Engineer: An arginine on a loop marks this site on our target, the methylated-DNA-[protein]-cysteine S-methyltransferase DNA binding domain-containing protein from Actinomycetes.

The target sequence is: MSDRIDPELYAEHVLSCVEQVPRGRVTTYGAIAEVVGAHLGGGGPRQVGSIMASYGGPVPWWRVVRADGSLPASHHDEARQAYLEEGTPLRPSGSVDIRKAFWRPPEIG

The starting nanobody, numbered sequentially along its chain, is: QVQLVESGGGLAKPGGSLRLSCVATGTLSSNNSMGWYRQAPGKDRELVAEISARGFTNYADSVKGRFTISRDDAKNAVYLQMSDLKSEDTAVYYCNILEGVRINGRFRRYSYWGQGTRVTVSS

Modelled complex:
Amino acid sequence: MSDRIDPELYAEHVLSCVEQVPRGRVTTYGAIAEVVGAHLGGGGPRQVGSIMASYGGPVPWWRVVRADGSLPASHHDEARQAYLEEGTPLRPSGSVDIRKAFWRPPEIG
Amino acid sequence: QVQLVESGGGLAKPGGSLRLSCVATGTLSSNNSMGWYRQAPGKDRELVAEISARGFTNYADSVKGRFTISRDDAKNAVYLQMSDLKSEDTAVYYCNILEGVRINGRFRRYSYWGQGTRVTVSS
Repeated sequence: MSDRIDPELYAEHVLSCVEQVPRGRVTTYGAIAEVVGAHLGGGGPRQVGSIMASYGGPVPWWRVVRADGSLPASHHDEARQAYLEEGTPLRPSGSVDIRKAFWRPPEIG
Repeated sequence: QVQLVESGGGLAKPGGSLRLSCVATGTLSSNNSMGWYRQAPGKDRELVAEISARGFTNYADSVKGRFTISRDDAKNAVYLQMSDLKSEDTAVYYCNILEGVRINGRFRRYSYWGQGTRVTVSS
């Protein structure tokens, strides 16, 4: 049996965490990595980012942002419409106002 | 061609109960979130409750402990059990379903709305 974290299990915990983010709030790749990593013993923000790029379509992907409140440019228009619908606090630049919008994921297990 | 059919609204007295239902016709992906919004006269529409595909719930502070959202995936239905109703709960209640998909490398989001069901709470 491998000592490495099962990639499918890691992805499921990441996606489950994203589903918990309330409408009008956001969390960060780092915050997700912290809670899933504490539970499973590994991973990081880059791995969360990779999972979101590959598997994030069916979850509220716009609610996961970088620490500065930005998203990858390829998703910007769809995300901005979601933020307006959900009442997510935005900065004048159009990025998410993390100080107002941040939602801390609960500890797993 | 997803259409939402709401029912269960009506007149209630303070302290009473109502159960709202919303059934989706057509085909939904298994990865959707369902919710209830409400809009009182002269006010902005507000989220009342939401439930994710995995069953995680979120409630507006004003309804916590009084309202319960649930879903039945076999019927493509979402319910709002409203208890201990207050006059400030008077509003038109709207069902909403969000469906996210990835098509040709692009993330898409579809948002479906019911036409609303009226809830009136008065003595």

Analyst: That is target Arg23, surrounded by binder Ser33, Tyr37, Leu47, Glu50 and Asn96. Every structure and outcome here comes from computation, not measurement.

Engineer: What's the verdict on p.Arg54Lys with p.Asn58Arg in CDR2?

Analyst: Unfavourable, with much weaker predicted binding. In the starting design, our reference, binder Arg54 forms salt bridges with target Glu12 and Glu19, while binder Asn58 rests against target Pro22. The mutant has no reliable placement, and either replacement could be responsible.

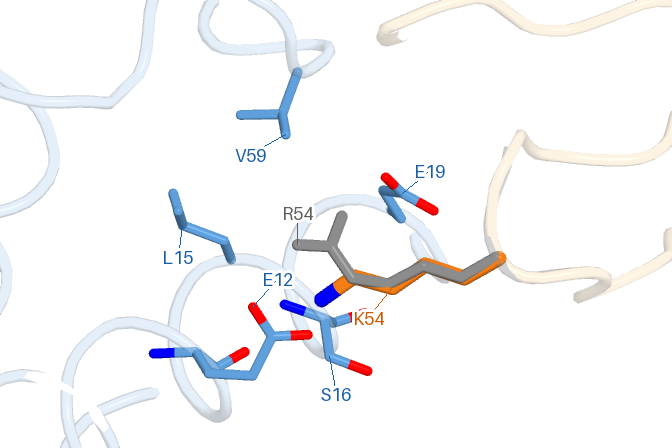
Here p.Arg54Lys is overlaid on the reference pose near target Glu12 and Glu19, with the old side chain gray, the new orange and target residues blue. In every panel, a dashed line is a polar contact in that particular model; some don't hold up in repeat predictions, and the text doesn't count them.

Engineer: Does p.Ser33Arg with p.Arg109Ala gain or lose affinity?

Analyst: It loses predicted affinity, and its pose is uncertain. CDR1's Ser33 hydrogen-bonds to target Arg23, which may repel another arginine. In CDR3, alanine cannot reproduce Arg109's salt bridge to target Glu85.

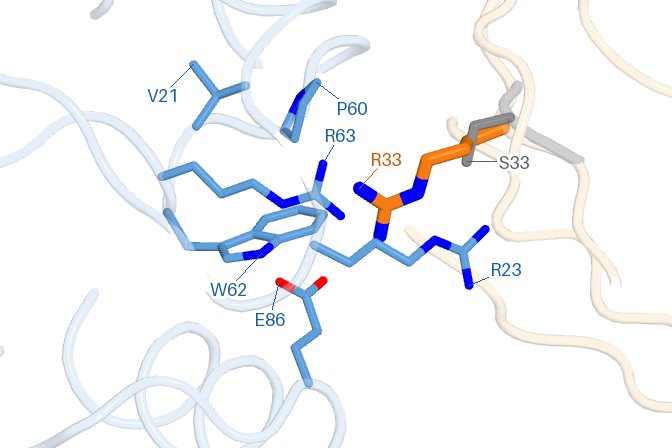
The overlay shows p.Ser33Arg near target Arg23 and Trp62.

Engineer: How would you describe the impact of p.Glu50Trp with p.Phe107Ile?

Analyst: Negative, the prediction suggests, with no dependable pose. CDR2 gives up the charge that pairs with target Arg23, and CDR3 loses the ring lying against target Gly56, Gly57, Trp61 and His75.

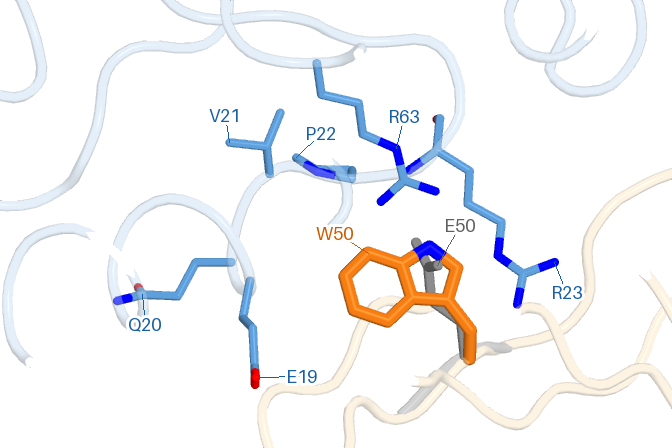
On the reference pose, p.Glu50Trp appears beside target Pro22 and Arg23.

Engineer: What's the verdict on p.Asn104Thr with p.Phe107Pro?

Analyst: Strongly unfavourable for modelled binding, leaving the placement unresolved. Binder Asn104 has no consistent contact, so I suspect the loss of Phe107's ring or proline's constraint on the CDR3 backbone, though neither is isolated.

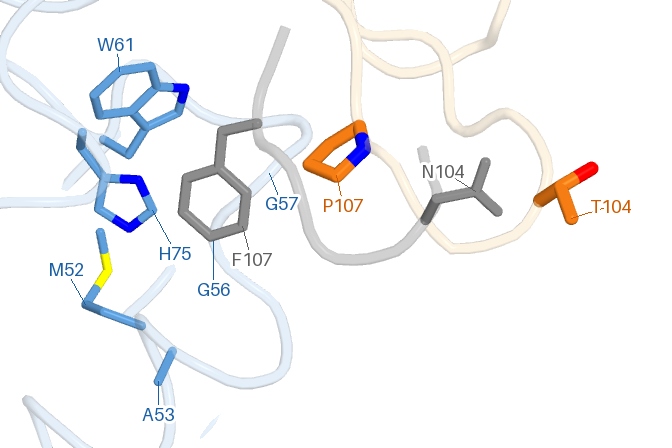
Both p.Phe107Pro and p.Asn104Thr are overlaid near target Gly57, Trp61 and His75.

Engineer: Does p.Arg54Lys with p.Arg109His gain or lose affinity?

Analyst: It loses a great deal of predicted affinity and has no trustworthy pose. Both binder arginines pair with glutamates on target helices. Lysine keeps the charge but lacks arginine's broad hydrogen-bonding group, and histidine is shorter and mostly neutral, so both pairings may suffer.

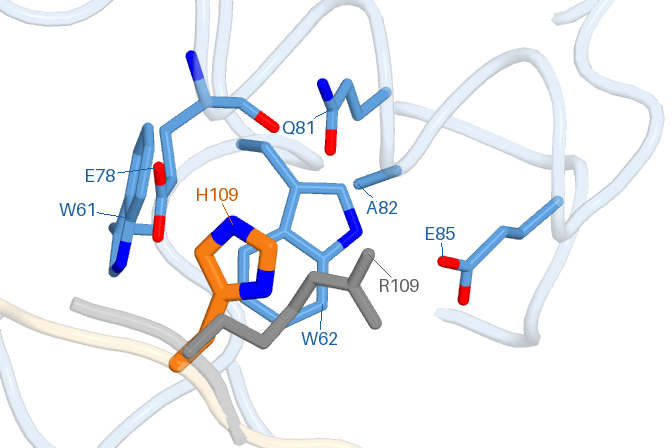
The overlay places p.Arg109His near target Trp62, Glu78 and Glu85.

Engineer: What impact does p.Asn32Lys with p.Arg102Lys have?

Analyst: Strongly positive in the prediction, so this becomes the reference. CDR1 position 32 has no steady contact before or after, and CDR3's Lys102 keeps the hydrogen bond to target Ala53's backbone. Binder Arg108 gains a salt bridge to target Glu78, but the replaced residues' own contacts don't explain the gain.

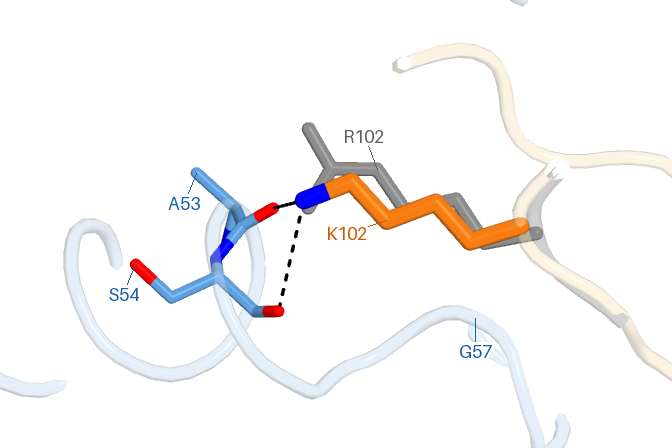
This view shows p.Arg102Lys beside target Ala53, Ser54 and Gly57.

Engineer: And the verdict on p.Arg54Leu with p.Lys102Phe?

Analyst: Unfavourable: computed binding is far weaker, with no clear pose. Leucine cannot form salt bridges with target Glu12 and Glu19. Phenylalanine may also forfeit the hydrogen bond to target Ala53.

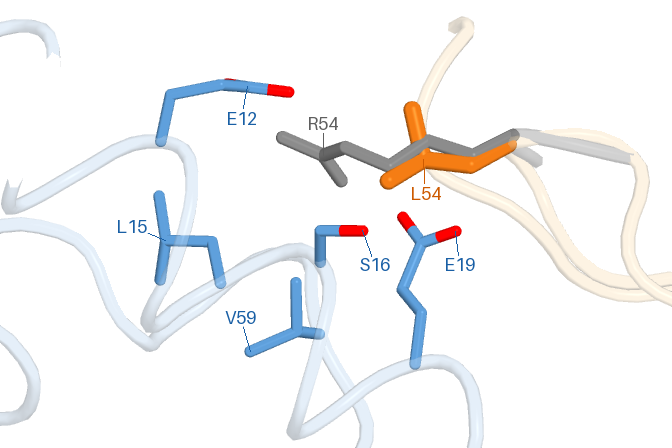
On the reference pose, p.Arg54Leu sits near target Glu12, Leu15 and Glu19.

Engineer: Does p.Ala53Leu with p.Val101Ile gain or lose affinity?

Analyst: It loses modelled affinity. CDR2 position 53 still only grazes target Glu19, while CDR3 position 101 loses its faint touch on target Gly57. Elsewhere, binder Glu50 loses its packing and salt bridge with target Arg23, and binder Arg54 leaves target Leu15, suggesting an indirect cost.

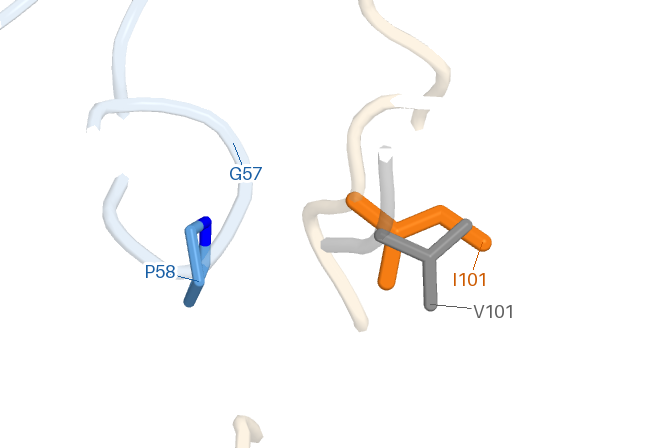
The close-up shows p.Val101Ile with target Gly57 and Pro58.

Engineer: How would you describe the impact of p.Leu98Ile with p.Asn104Asp in CDR3?

Analyst: Positive, as predicted, and both join the reference. Binder position 98 keeps its contact with target Trp62 but leaves target Arg23, which gains a hydrogen bond from binder Ser33. Binder position 104 still has no stable partner. Isoleucine's shape may let that arginine settle differently, but the credit can't be divided.

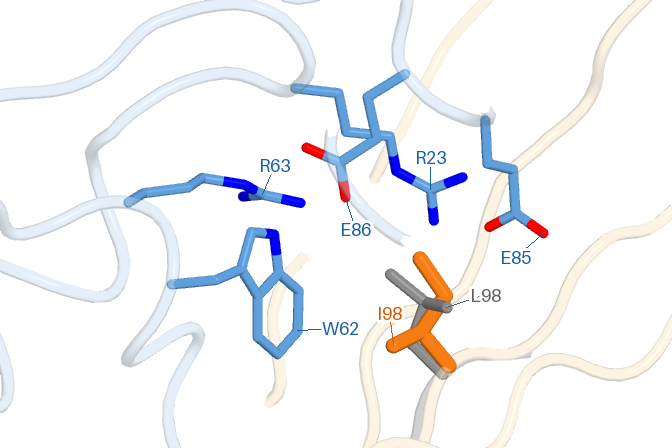
Here p.Leu98Ile appears with target Arg23, Trp62 and Glu86.

Engineer: What's the verdict on p.Glu50Ser with p.Arg54Glu?

Analyst: Very unfavourable for predicted binding, and the pose is unresolved. Serine removes the charge facing target Arg23, while the new glutamate probably repels target Glu12 and Glu19.

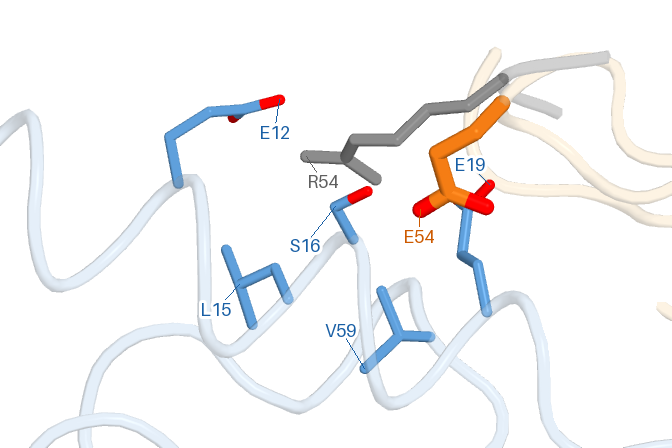
The overlay shows p.Arg54Glu near target Glu12 and Glu19.

Engineer: Does p.Ile98Phe with p.Phe107Trp gain or lose affinity?

Analyst: It loses computed affinity. Binder Phe98 touches target Arg23 as well as Trp62. However, binder Trp107 lies only against target Gly57 and Pro58, giving up Ala53, Gly56, Trp61 and His75. Binder Val101 and Lys102 also lose hydrogen bonds to the target backbone, so the added bulk may displace CDR3.

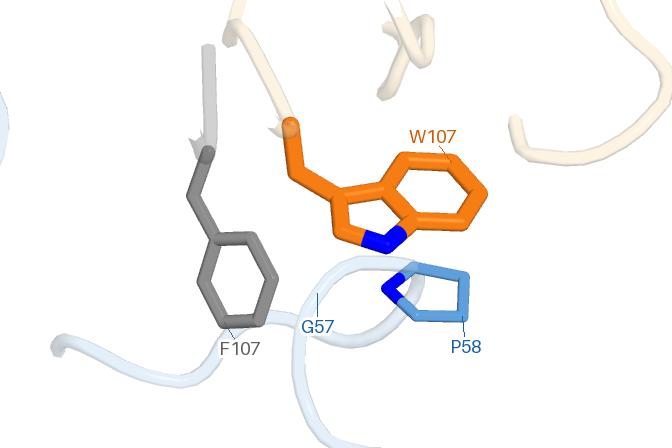
With the old binder laid onto the new pose, p.Phe107Trp appears beside target Gly57 and Pro58.

Engineer: What impact does p.Gly100Leu with p.Val101Ala have?

Analyst: Positive for expected binding, making this the reference. Where glycine only brushes the surface, CDR3's Leu100 nestles against target Pro58, Val59 and Trp62. Binder Asn31, Ser33 and Arg45 gain hydrogen bonds, while positions 52 and 101 lose theirs, and Arg54 and Ile98 shed some packing. Covering that hydrophobic patch plausibly outweighs the losses, though alanine may contribute.

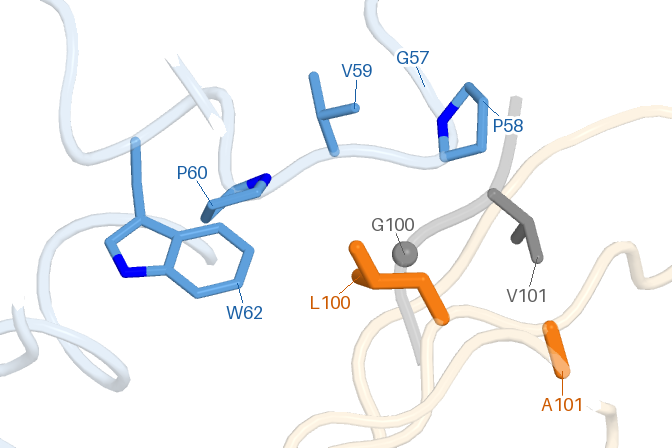
Both p.Gly100Leu and p.Val101Ala are shown with target Gly57, Pro58, Val59 and Trp62.

Engineer: What's the verdict on p.Phe56Leu with p.Ile98Gln?

Analyst: Unfavourable, with weaker predicted binding. CDR2's Leu56 keeps contact with target Gln20 but loses Glu19. Binder Gln98 stays against target Arg23 and hydrogen-bonds to target Glu86, which loses its salt bridge with binder Arg109. The new bond may be a poor trade for that charge pair and the ring's coverage.

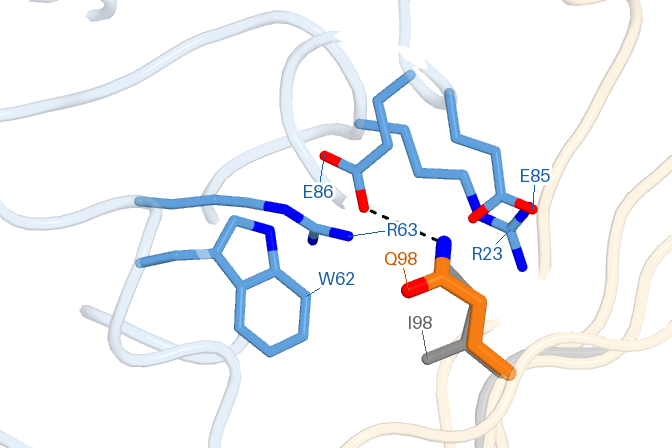
This view shows p.Ile98Gln near target Arg23 and Glu86.

Engineer: Does p.Asn31Gln with p.Phe107Trp gain or lose affinity?

Analyst: Neither; predicted affinity is about the same, and the reference stays. CDR1's Gln31 still touches target Pro58 but loses the hydrogen bond to its backbone, while binder Ser52 regains one to target Glu19. Binder Phe107 now contacts just target Gly57 and Pro58, and tryptophan keeps both, which may explain why it is tolerated here.

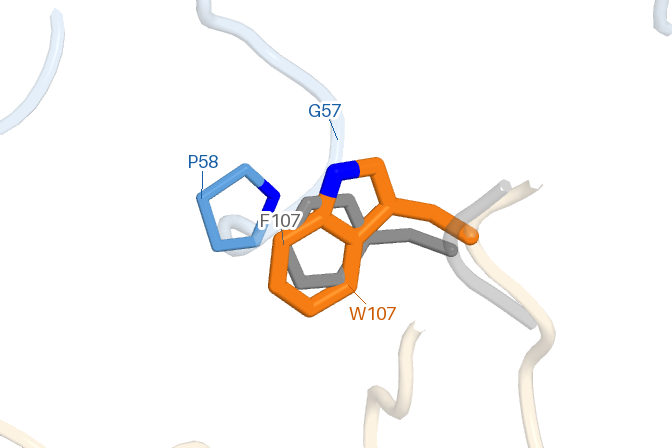
The close-up shows p.Phe107Trp beside target Gly57 and Pro58.

Engineer: How would you describe the impact of p.Asn96Lys with p.Leu100His?

Analyst: Strongly negative in the model, with no reliable placement. CDR3's Asn96 hydrogen-bonds to target Arg23, where lysine would bring a like charge. Polar histidine probably suits the patch at target Pro58, Val59 and Trp62 less well than leucine.

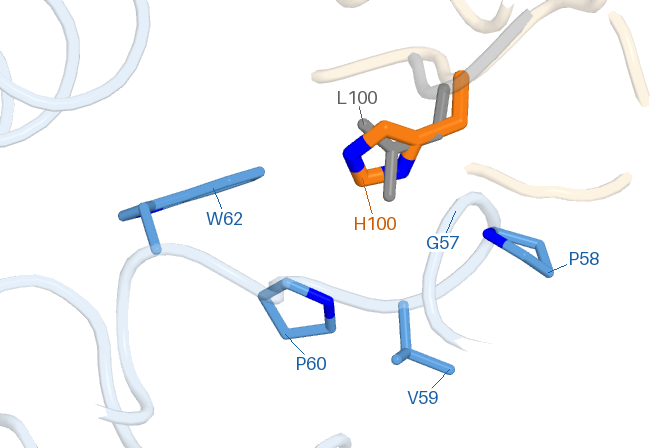
The overlay places p.Leu100His near target Pro58, Val59 and Trp62.

Engineer: What's the verdict on p.Asn31Ile with p.Leu100Phe?

Analyst: Unfavourable, with far weaker computed binding and an uncertain pose. Isoleucine's side chain cannot hydrogen-bond to target Pro58's backbone, and a rigid ring may not fit where leucine does. Either could account for it.

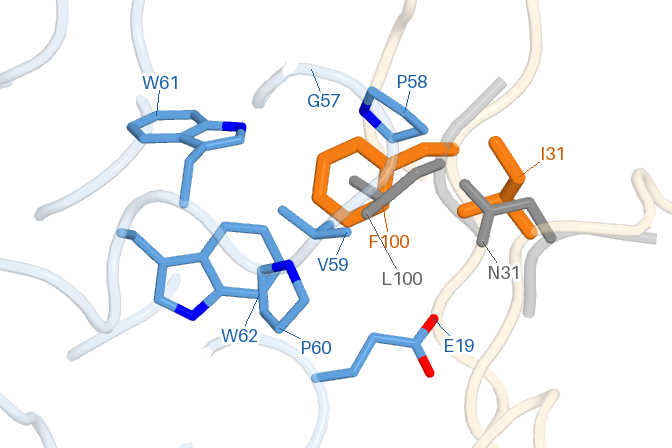
Both p.Leu100Phe and p.Asn31Ile are overlaid near target Pro58, Val59 and Trp62.

Engineer: Does p.Glu50Gln with p.Asn96Gln gain or lose affinity?

Analyst: It loses predicted affinity heavily, and no dependable pose emerges. Both original residues hold target Arg23. Neutralising one removes the salt bridge, and lengthening the other may misalign its hydrogen bond.

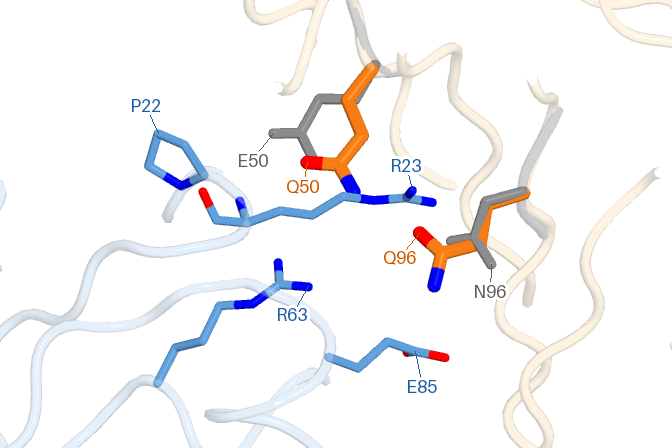
On the reference pose, p.Glu50Gln and p.Asn96Gln appear near target Pro22 and Arg23.

Engineer: Which design is best overall?

Analyst: The one carrying p.Asn32Lys, p.Leu98Ile, p.Gly100Leu, p.Val101Ala, p.Arg102Lys and p.Asn104Asp. It has a confidently modelled interface and is predicted to bind far better than the start.

Its sequence is: QVQLVESGGGLAKPGGSLRLSCVATGTLSSNKSMGWYRQAPGKDRELVAEISARGFTNYADSVKGRFTISRDDAKNAVYLQMSDLKSEDTAVYYCNIIELAKIDGRFRRYSYWGQGTRVTVSS

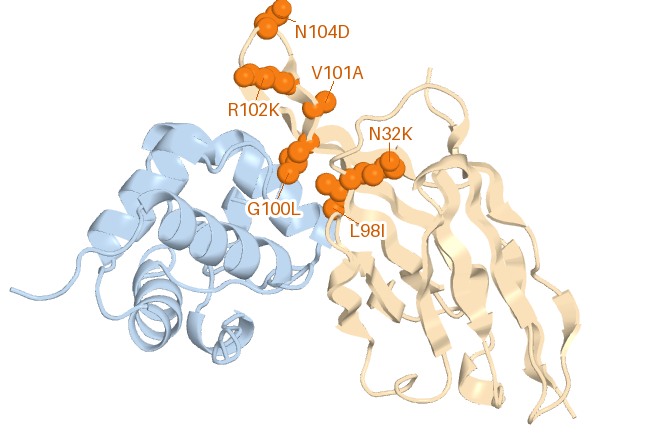
The final complex shows the target in pale blue and the binder in pale orange, with side chains that differ from the start as orange spheres.

Engineer: So what does this target want from a binder?

Analyst: The predictions favour enclosing target Arg23 with an acid at binder position 50, compact hydrogen-bonding residues at 33 and 96, and packing from Tyr37, Leu47 and Ile98. They favour arginines at binder positions 54 and 109, facing target Glu19 and the Glu85 and Glu86 pair respectively.

They also prefer leucine at binder position 100 over target Pro58, Val59 and Trp62, with binder Asn31 bonding to the backbone there. Aromatic rings suit binder position 56, against target Glu19 and Gln20, and binder position 107, against target Gly57 and Pro58.

Because the replacements come in pairs, each preference is an inference. The predictions argue against placing positive charge beside target Arg23, replacing binder Glu50, Arg54 or Arg109 even with similar residues, and putting rings at binder positions 98 or 100.